User: The target is thioredoxin from Bacillales: MQRLYQLSEIKKMIQERALVLLLIKTNQCGVCESIQAKAAGLLESYAGVKGIYVFMEDAPDTAAEYLALSAPTLLLFCQGKEVYRESRFVRFDELEKVLQRYEEALGNL

The starting minibinder is: FEELLREAAGDPFLNEEERRIVDLFLDLFEDNLENGPVSEEAFREFKAEGDRELAIVREQVRARNQ

The predicted pose of the binder on its target:
């Protein structure tokens, strides 16, 4: 997953790519690290999905922009529109179903 | 941490939200063991978070069953 530092970079990526998975995380959060590692591993099977992450400490306006009230918050954007979110306790079975659905929907499969 | 996780994983009285929380910690713990943790510090932080969240679950179940 690619680290970004500014809300402007995040907005640009969301507009430029068909599918973007955004992780909003904090420092000193072992659950965030574990969730990110598992999500990054999952994205190895979904080449059409761009993974990005940002620390709230680097871009605090990002949490306000996307109403991310807690860390971690995981967001999926399809063609610039938020289509999925999960906070704190990510359900990886649901995340994979959503990734499959949207990749197929846009899919050049 | 491991004691609380093992206890929670076997608890028949968890509600749906509590079971989802417990299942996530179990899944992530197993993933850390299988693939190695991101770092020792991150793993300590993960286990400390787990201790806090699983203690809350334990107390919720106890309060509900009194």
């Amino acid at each position: 997953m690619q680290r970004l530092y500014q809300l402007s970079e995040i907005k640009k990526m969301i507009q430029e790519r068909a599918l973007v998975l955004l992780l909003i995380k904090t420092n000193q959060c072992g659950v965030c690290e574990s969730i990110q590692a598992k999500a990054a591993g999952l994205l190895e099977s979904y080449a059409g999905v761009k993974g990005i992450y940002v620390f709230m400490e680097d871009a605090p306006d990002t949490a306000a922009e996307y109403l991310a009230l807690s860390a971690p918050t995981l967001l999926l954007f399809c063609q610039g529109k938020e289509v999925y979110r999960e906070s704190r306790f990510v359900r990886f079975d649901e995340l994979e179903k959503v990734l499959q659905r949207y990749e197929e929907a846009l899919g050049n499969l | 941490f491991e004691e609380l996780l093992r206890e929670a994983a076997g608890d028949p009285f968890l509600n749906e939200e509590e079971r989802r929380i417990v299942d996530l910690f179990l899944d992530l713990f197993e993933d850390n063991l299988e693939n190695g943790p991101v770092s020792e510090e991150a793993f300590r932080e993960f286990k400390a978070e787990g201790d806090r969240e699983l203690a809350i679950v334990r107390e919720q179940v106890r309060a509900r069953n009194q």

All structures and outcomes here are computed predictions, untested by experiment.

The first substitution is E45Q, in the binder's third helix. E45 rests against target Q28 and hydrogen-bonds to the backbone of C29. Does the variant retain less predicted affinity than the starting design?

Model: No, it is predicted to hold more, and E45Q enters the working design. Q45 still meets target Q28, while binder E49 gains contact with target C29 and hydrogen bonds to the G30 and V31 backbone. Removing a negative charge one turn from E49 may help the helix settle here.

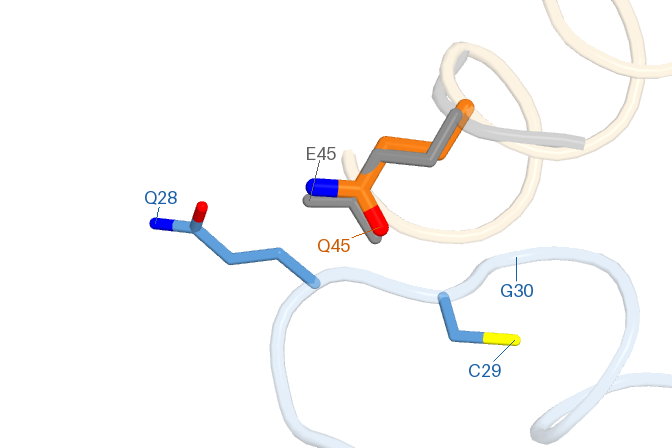
E45Q beside target Q28, C29 and G30, with the old side chain gray, the new one orange and target residues blue. Throughout, dashed lines are the polar contacts of just the one model drawn; the text follows the consensus of the predictions, so the two can differ.

User: Next come R20M and E49K. R20, in helix 2, lies against the like-charged target R91, and E49 grips the target's C29 to V31 stretch. What is the predicted binding consequence?

Model: Decline, and a large one, with no reliable bound arrangement. Lysine cannot accept backbone hydrogen bonds as glutamate does, which may matter, but R20M could also be responsible.

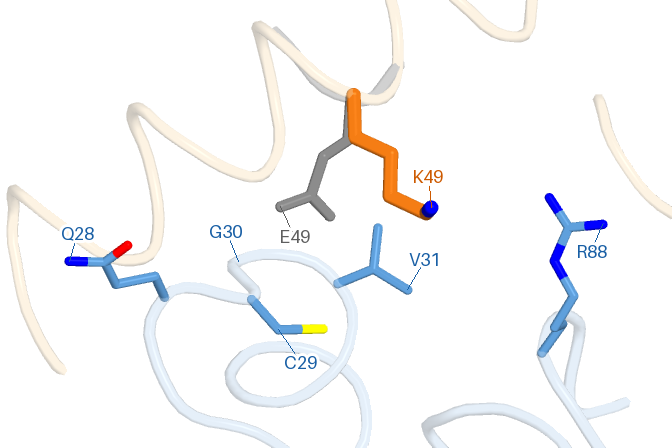
E49K overlaid on the earlier design's pose, with target Q28, C29, G30, V31 and R88.

User: Binder A42, in helix 3, touches target E33. Is modelled complex formation favoured or disfavoured by A42V?

Model: Disfavoured. Valine still touches E33, but binder N32 loses its hydrogen bond to target S34, and binder E49 parts from target C29. The branched side chain may nudge its neighbours out of position.

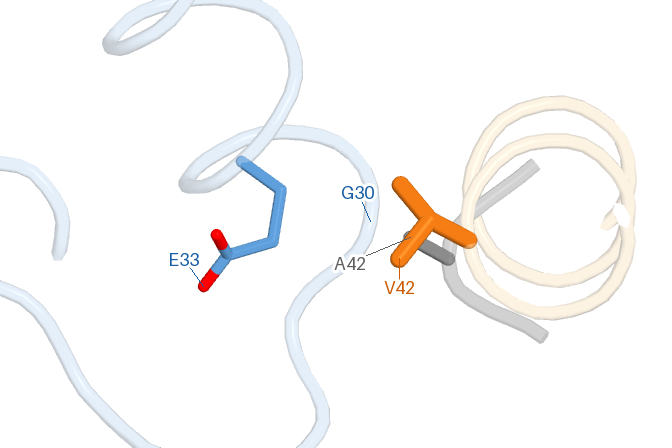
A42V beside target G30 and E33.

User: In helix 2, L24 nestles against target F89 and F92, and D31 meets target K38. Does a variant with L24I and D31K retain less predicted affinity than the working design?

Model: Yes, far less, and its placement on the target is uncertain. Isoleucine branches near the backbone and may fit the aromatic rings poorly, while the new lysine could repel K38. Their effects cannot be separated.

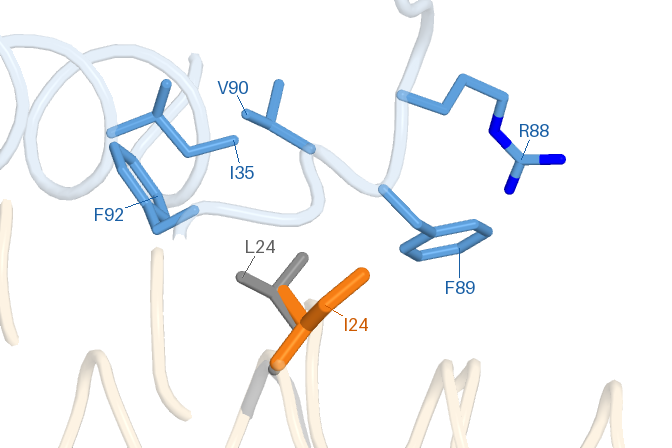
L24I superimposed on the earlier design's pose, near target I35, F89, V90 and F92.

User: L24R alone replaces that same leucine beside target F89 and F92. What verdict describes the expected effect on binding?

Model: Decline. It is steep, and no dependable binding mode emerges. The likely difficulty is burying a charged group in a hydrophobic patch.

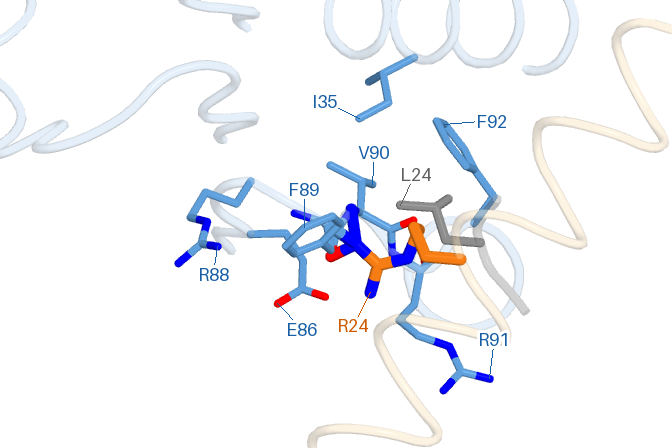
L24R with target residues including I35, F89, R91 and F92.

User: Binder L28 contacts target S34, I35 and K38 from helix 2, while F46 covers target G30, V31 and S34 from helix 3. Do L28M and F46L together favour or disfavour the predicted complex?

Model: They strongly disfavour it, leaving no trustworthy contacts to inspect. Methionine is more flexible than leucine, and leucine offers less surface than phenylalanine, so either could loosen the fit.

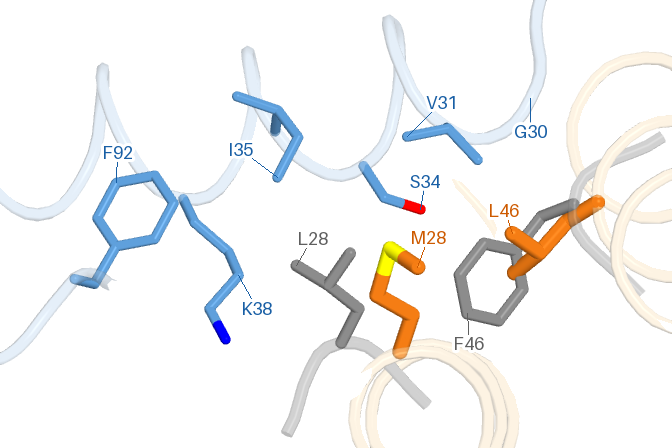
L28M and F46L among target G30, V31, S34, I35 and K38.

User: D27, in helix 2, forms a salt bridge with target K38. Is the D27K variant expected to retain less affinity?

Model: Yes, much less is predicted. K27 only grazes target K38 and F92. Reversing the charge probably turns an attraction into a repulsion between two lysines.

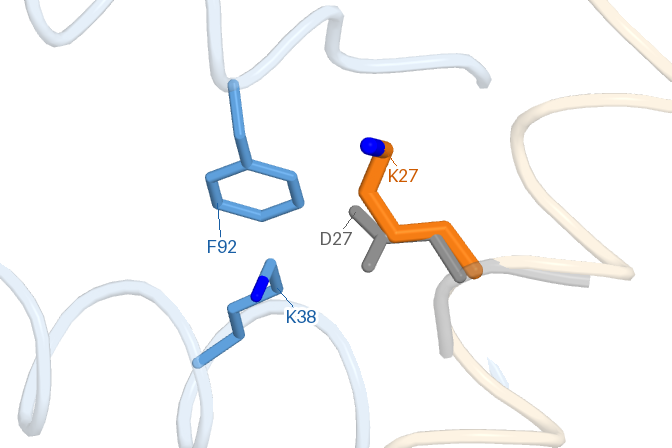
D27K beside target K38 and F92.

User: Now F25L accompanies F46L. F25, in helix 2, touches target V31 and F89, and binder F46 also reaches V31, along with G30 and S34. Describe the computed binding consequence.

Model: Decline, by a wide margin. The binder cannot be placed with confidence. Shrinking both rings plausibly leaves target V31 poorly enclosed, though neither substitution is isolated here.

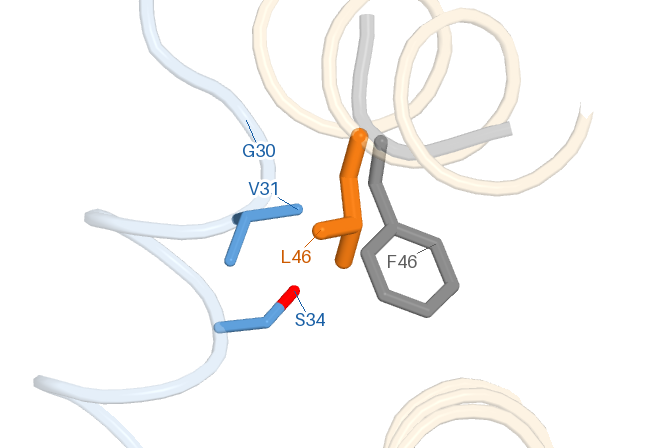
F46L overlaid on the earlier design's pose, with target G30, V31 and S34.

User: Consider L24F with P37L. Binder L24 touches target F89 and F92, while P37, in the loop between helices 2 and 3, has no lasting target contact. Is predicted complex formation favoured or disfavoured?

Model: Favoured, so both join E45Q in the working design. F24 spans target V31, I35, F89 and V90, and L37 brushes target S34 and A37. Binder D27 loses its packing with target K38, as does binder E49 with target C29. The ring may fill the hydrophobic patch more completely, although the loop substitution could contribute too.

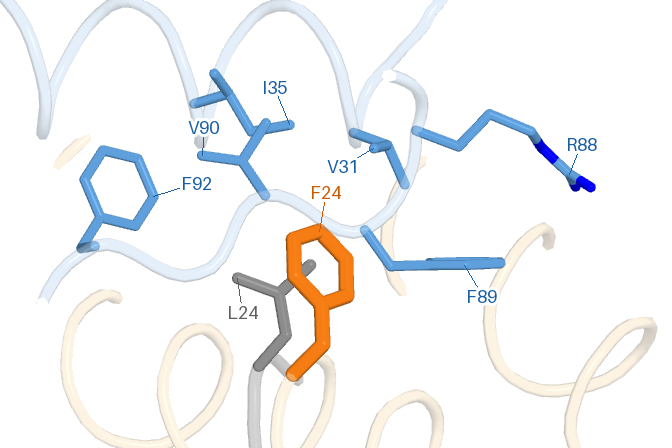
L24F amid target V31, I35, F89, V90 and F92.

User: F46S replaces the ring lying over target G30, V31 and S34. Does this variant retain less modelled affinity?

Model: Yes, far less. S46 hydrogen-bonds to the backbone of target G30 and V31, but binder E49 loses its own bonds there, and binder L28 leaves target K38. Serine seems merely to take over existing bonds while giving up a broad nonpolar surface.

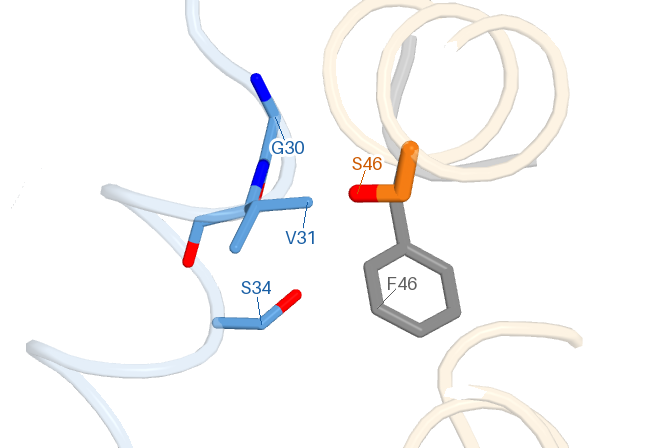
F46S beside target G30, V31 and S34.

User: F25M changes the binder's ring against target V31 and F89. What is predicted for binding?

Model: Decline, a severe one, with no convincing docked structure. Methionine is also hydrophobic, so this position appears to need the size or flat, rigid shape of phenylalanine.

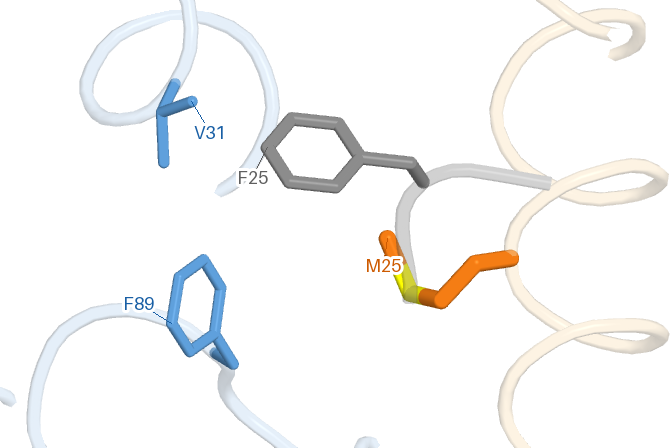
F25M superimposed on the earlier design's pose, with target V31 and F89.

User: Binder Q45 now touches target Q28 and hydrogen-bonds to the C29 backbone. Is modelled complex formation favoured or disfavoured by Q45S?

Model: Neither; it is about the same, and the working design keeps Q45. Serine bonds to the backbone of target G30, while binder E49 loses its bonds to target G30 and V31. The gain and losses may roughly cancel.

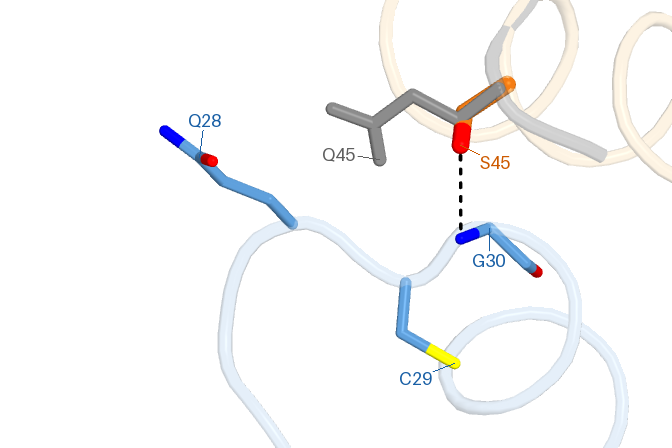
Q45S beside target Q28, C29 and G30.

User: Binder R20 forms a salt bridge with target E86, bonds to the F89 backbone and lies against F89 and R91. Binder F24 covers target V31, I35, F89 and V90. Do R20H and F24N together leave less predicted affinity?

Model: Yes, much less. H20 keeps only target R91, and N24 only target F89. Binder L28 and E53 also lose packing against target K38 and F89, respectively. Histidine probably lacks arginine's reach and steady charge, and asparagine is small and polar for this patch. Either may dominate.

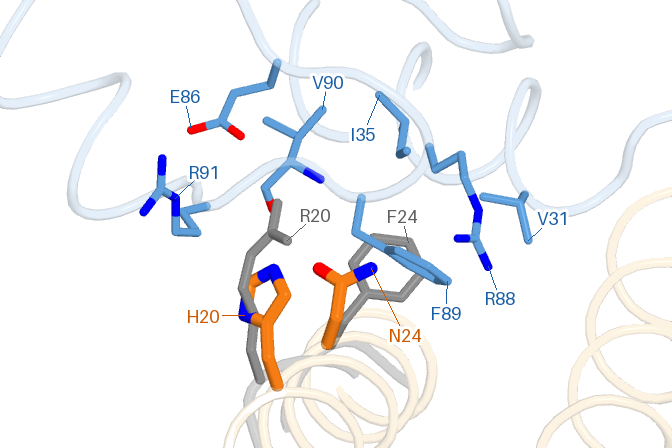
R20H and F24N with target residues including V31, E86, F89 and R91.

User: A42V returns, paired with R52Q in helix 3. A42 touches target E33, while R52 makes no consistent target contact. What word sums up the expected binding consequence?

Model: Improvement, and both are carried forward. V42 still meets target E33, and binder E49 gains packing against target C29 and G30. Binder N32 loses its bond to target S34, and binder V38 eases away from E33. Since A42V alone is unfavourable in the earlier background, the gain may reflect an indirect effect of R52Q or the presence of F24 and L37. The contacts do not settle which.

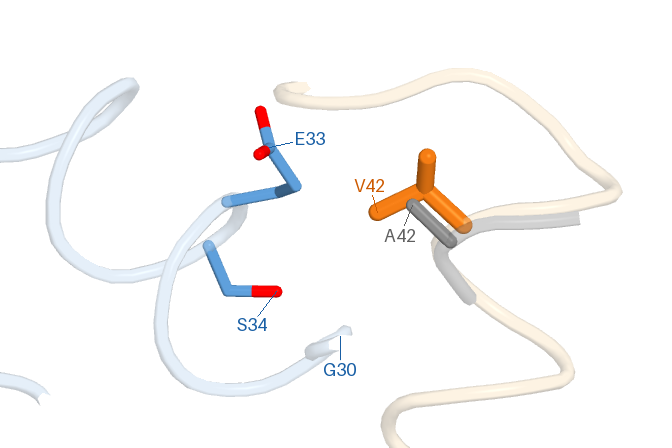
A42V beside target G30, E33 and S34.

User: In helix 3, V42 adjoins target E33, while E53 forms a salt bridge with target R88 and touches F89. Do V42E and E53S favour or disfavour the computed complex?

Model: They heavily disfavour it, and no clear bound position is found. E42 would put two negative charges side by side, and S53 would forfeit the salt bridge. Both are plausible causes.

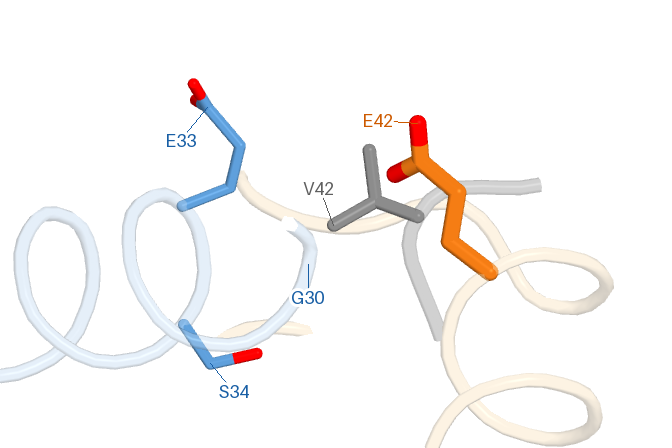
V42E overlaid on the earlier design's pose, with target G30, E33 and S34.

User: I21, in helix 2, leans on target F89, and binder Q45 now sits against target G30. Does a variant with I21K and Q45M retain less predicted affinity?

Model: Yes, far less. K21 still reaches target F89, and M45 touches target Q28 and G30, but binder R20 loses packing with F89 and binder E49 with target C29. A charge beside the aromatic ring may be costly, as may losing the polar group at binder position 45.

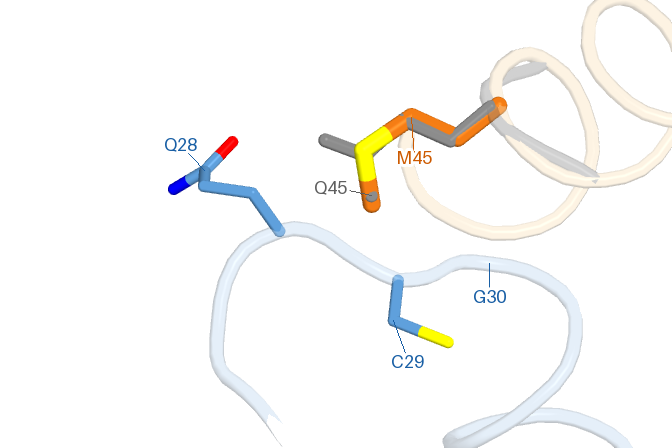
Q45M beside target Q28, C29 and G30.

User: V38A shortens a binder loop residue that only skims target E33, S34 and A37. Describe the predicted binding consequence.

Model: Decline, and a large one. A38 has no stable target contact. The salt bridge to target K38 passes from binder D31 to D27, binder L28 gains contact with target S34 and I35, and binder R20 loses packing with target F89. These mixed shifts do not explain so large a drop; valine may help shape the loop.

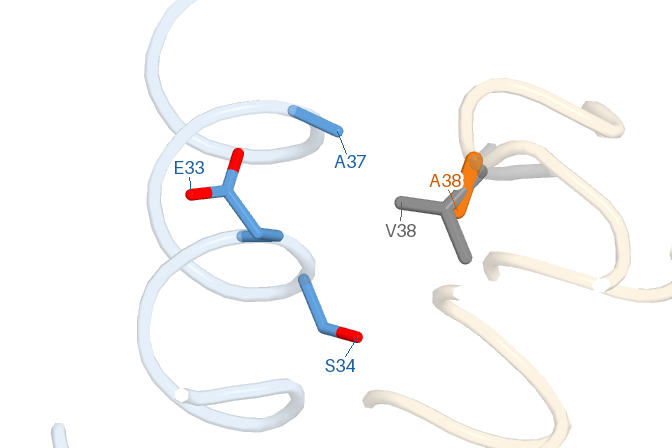
V38A beside target E33, S34 and A37.

User: Which design is best overall, and what does this target want from a binder?

Model: The best carries L24F, P37L, A42V, E45Q and R52Q. It is predicted to bind far better than the start, with a confidently modelled interface: FEELLREAAGDPFLNEEERRIVDFFLDLFEDNLENGLVSEEVFRQFKAEGDQELAIVREQVRARNQ

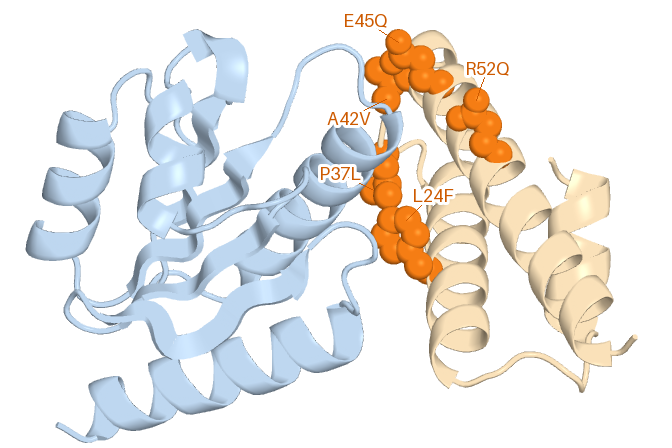
The whole final complex, with the target pale blue, the binder pale orange and side chains that differ from the start as orange spheres.

The predictions favour an aromatic centre on the binder: F24 against target V31, I35, F89 and V90, F25 against V31 and F89, and F46 over G30, V31 and S34. Binder I21 adds nonpolar contact with target F89.

Around that centre they favour complementary charges, pairing binder R20 with target E86, binder E53 with target R88, and binder D27 or D31 with target K38. Binder E49 bonds to the target's G30 and V31 backbone, with a neutral polar residue, glutamine or serine, preferred nearby at binder position 45.

On the binder, the predictions argue against arginine at 24, lysine at 27, giving up the rings at 25 or 46, and trimming V38 despite its light contact. Lysine at 21, 31 or 49 and glutamate at 42 also look risky, though that evidence comes only from paired substitutions.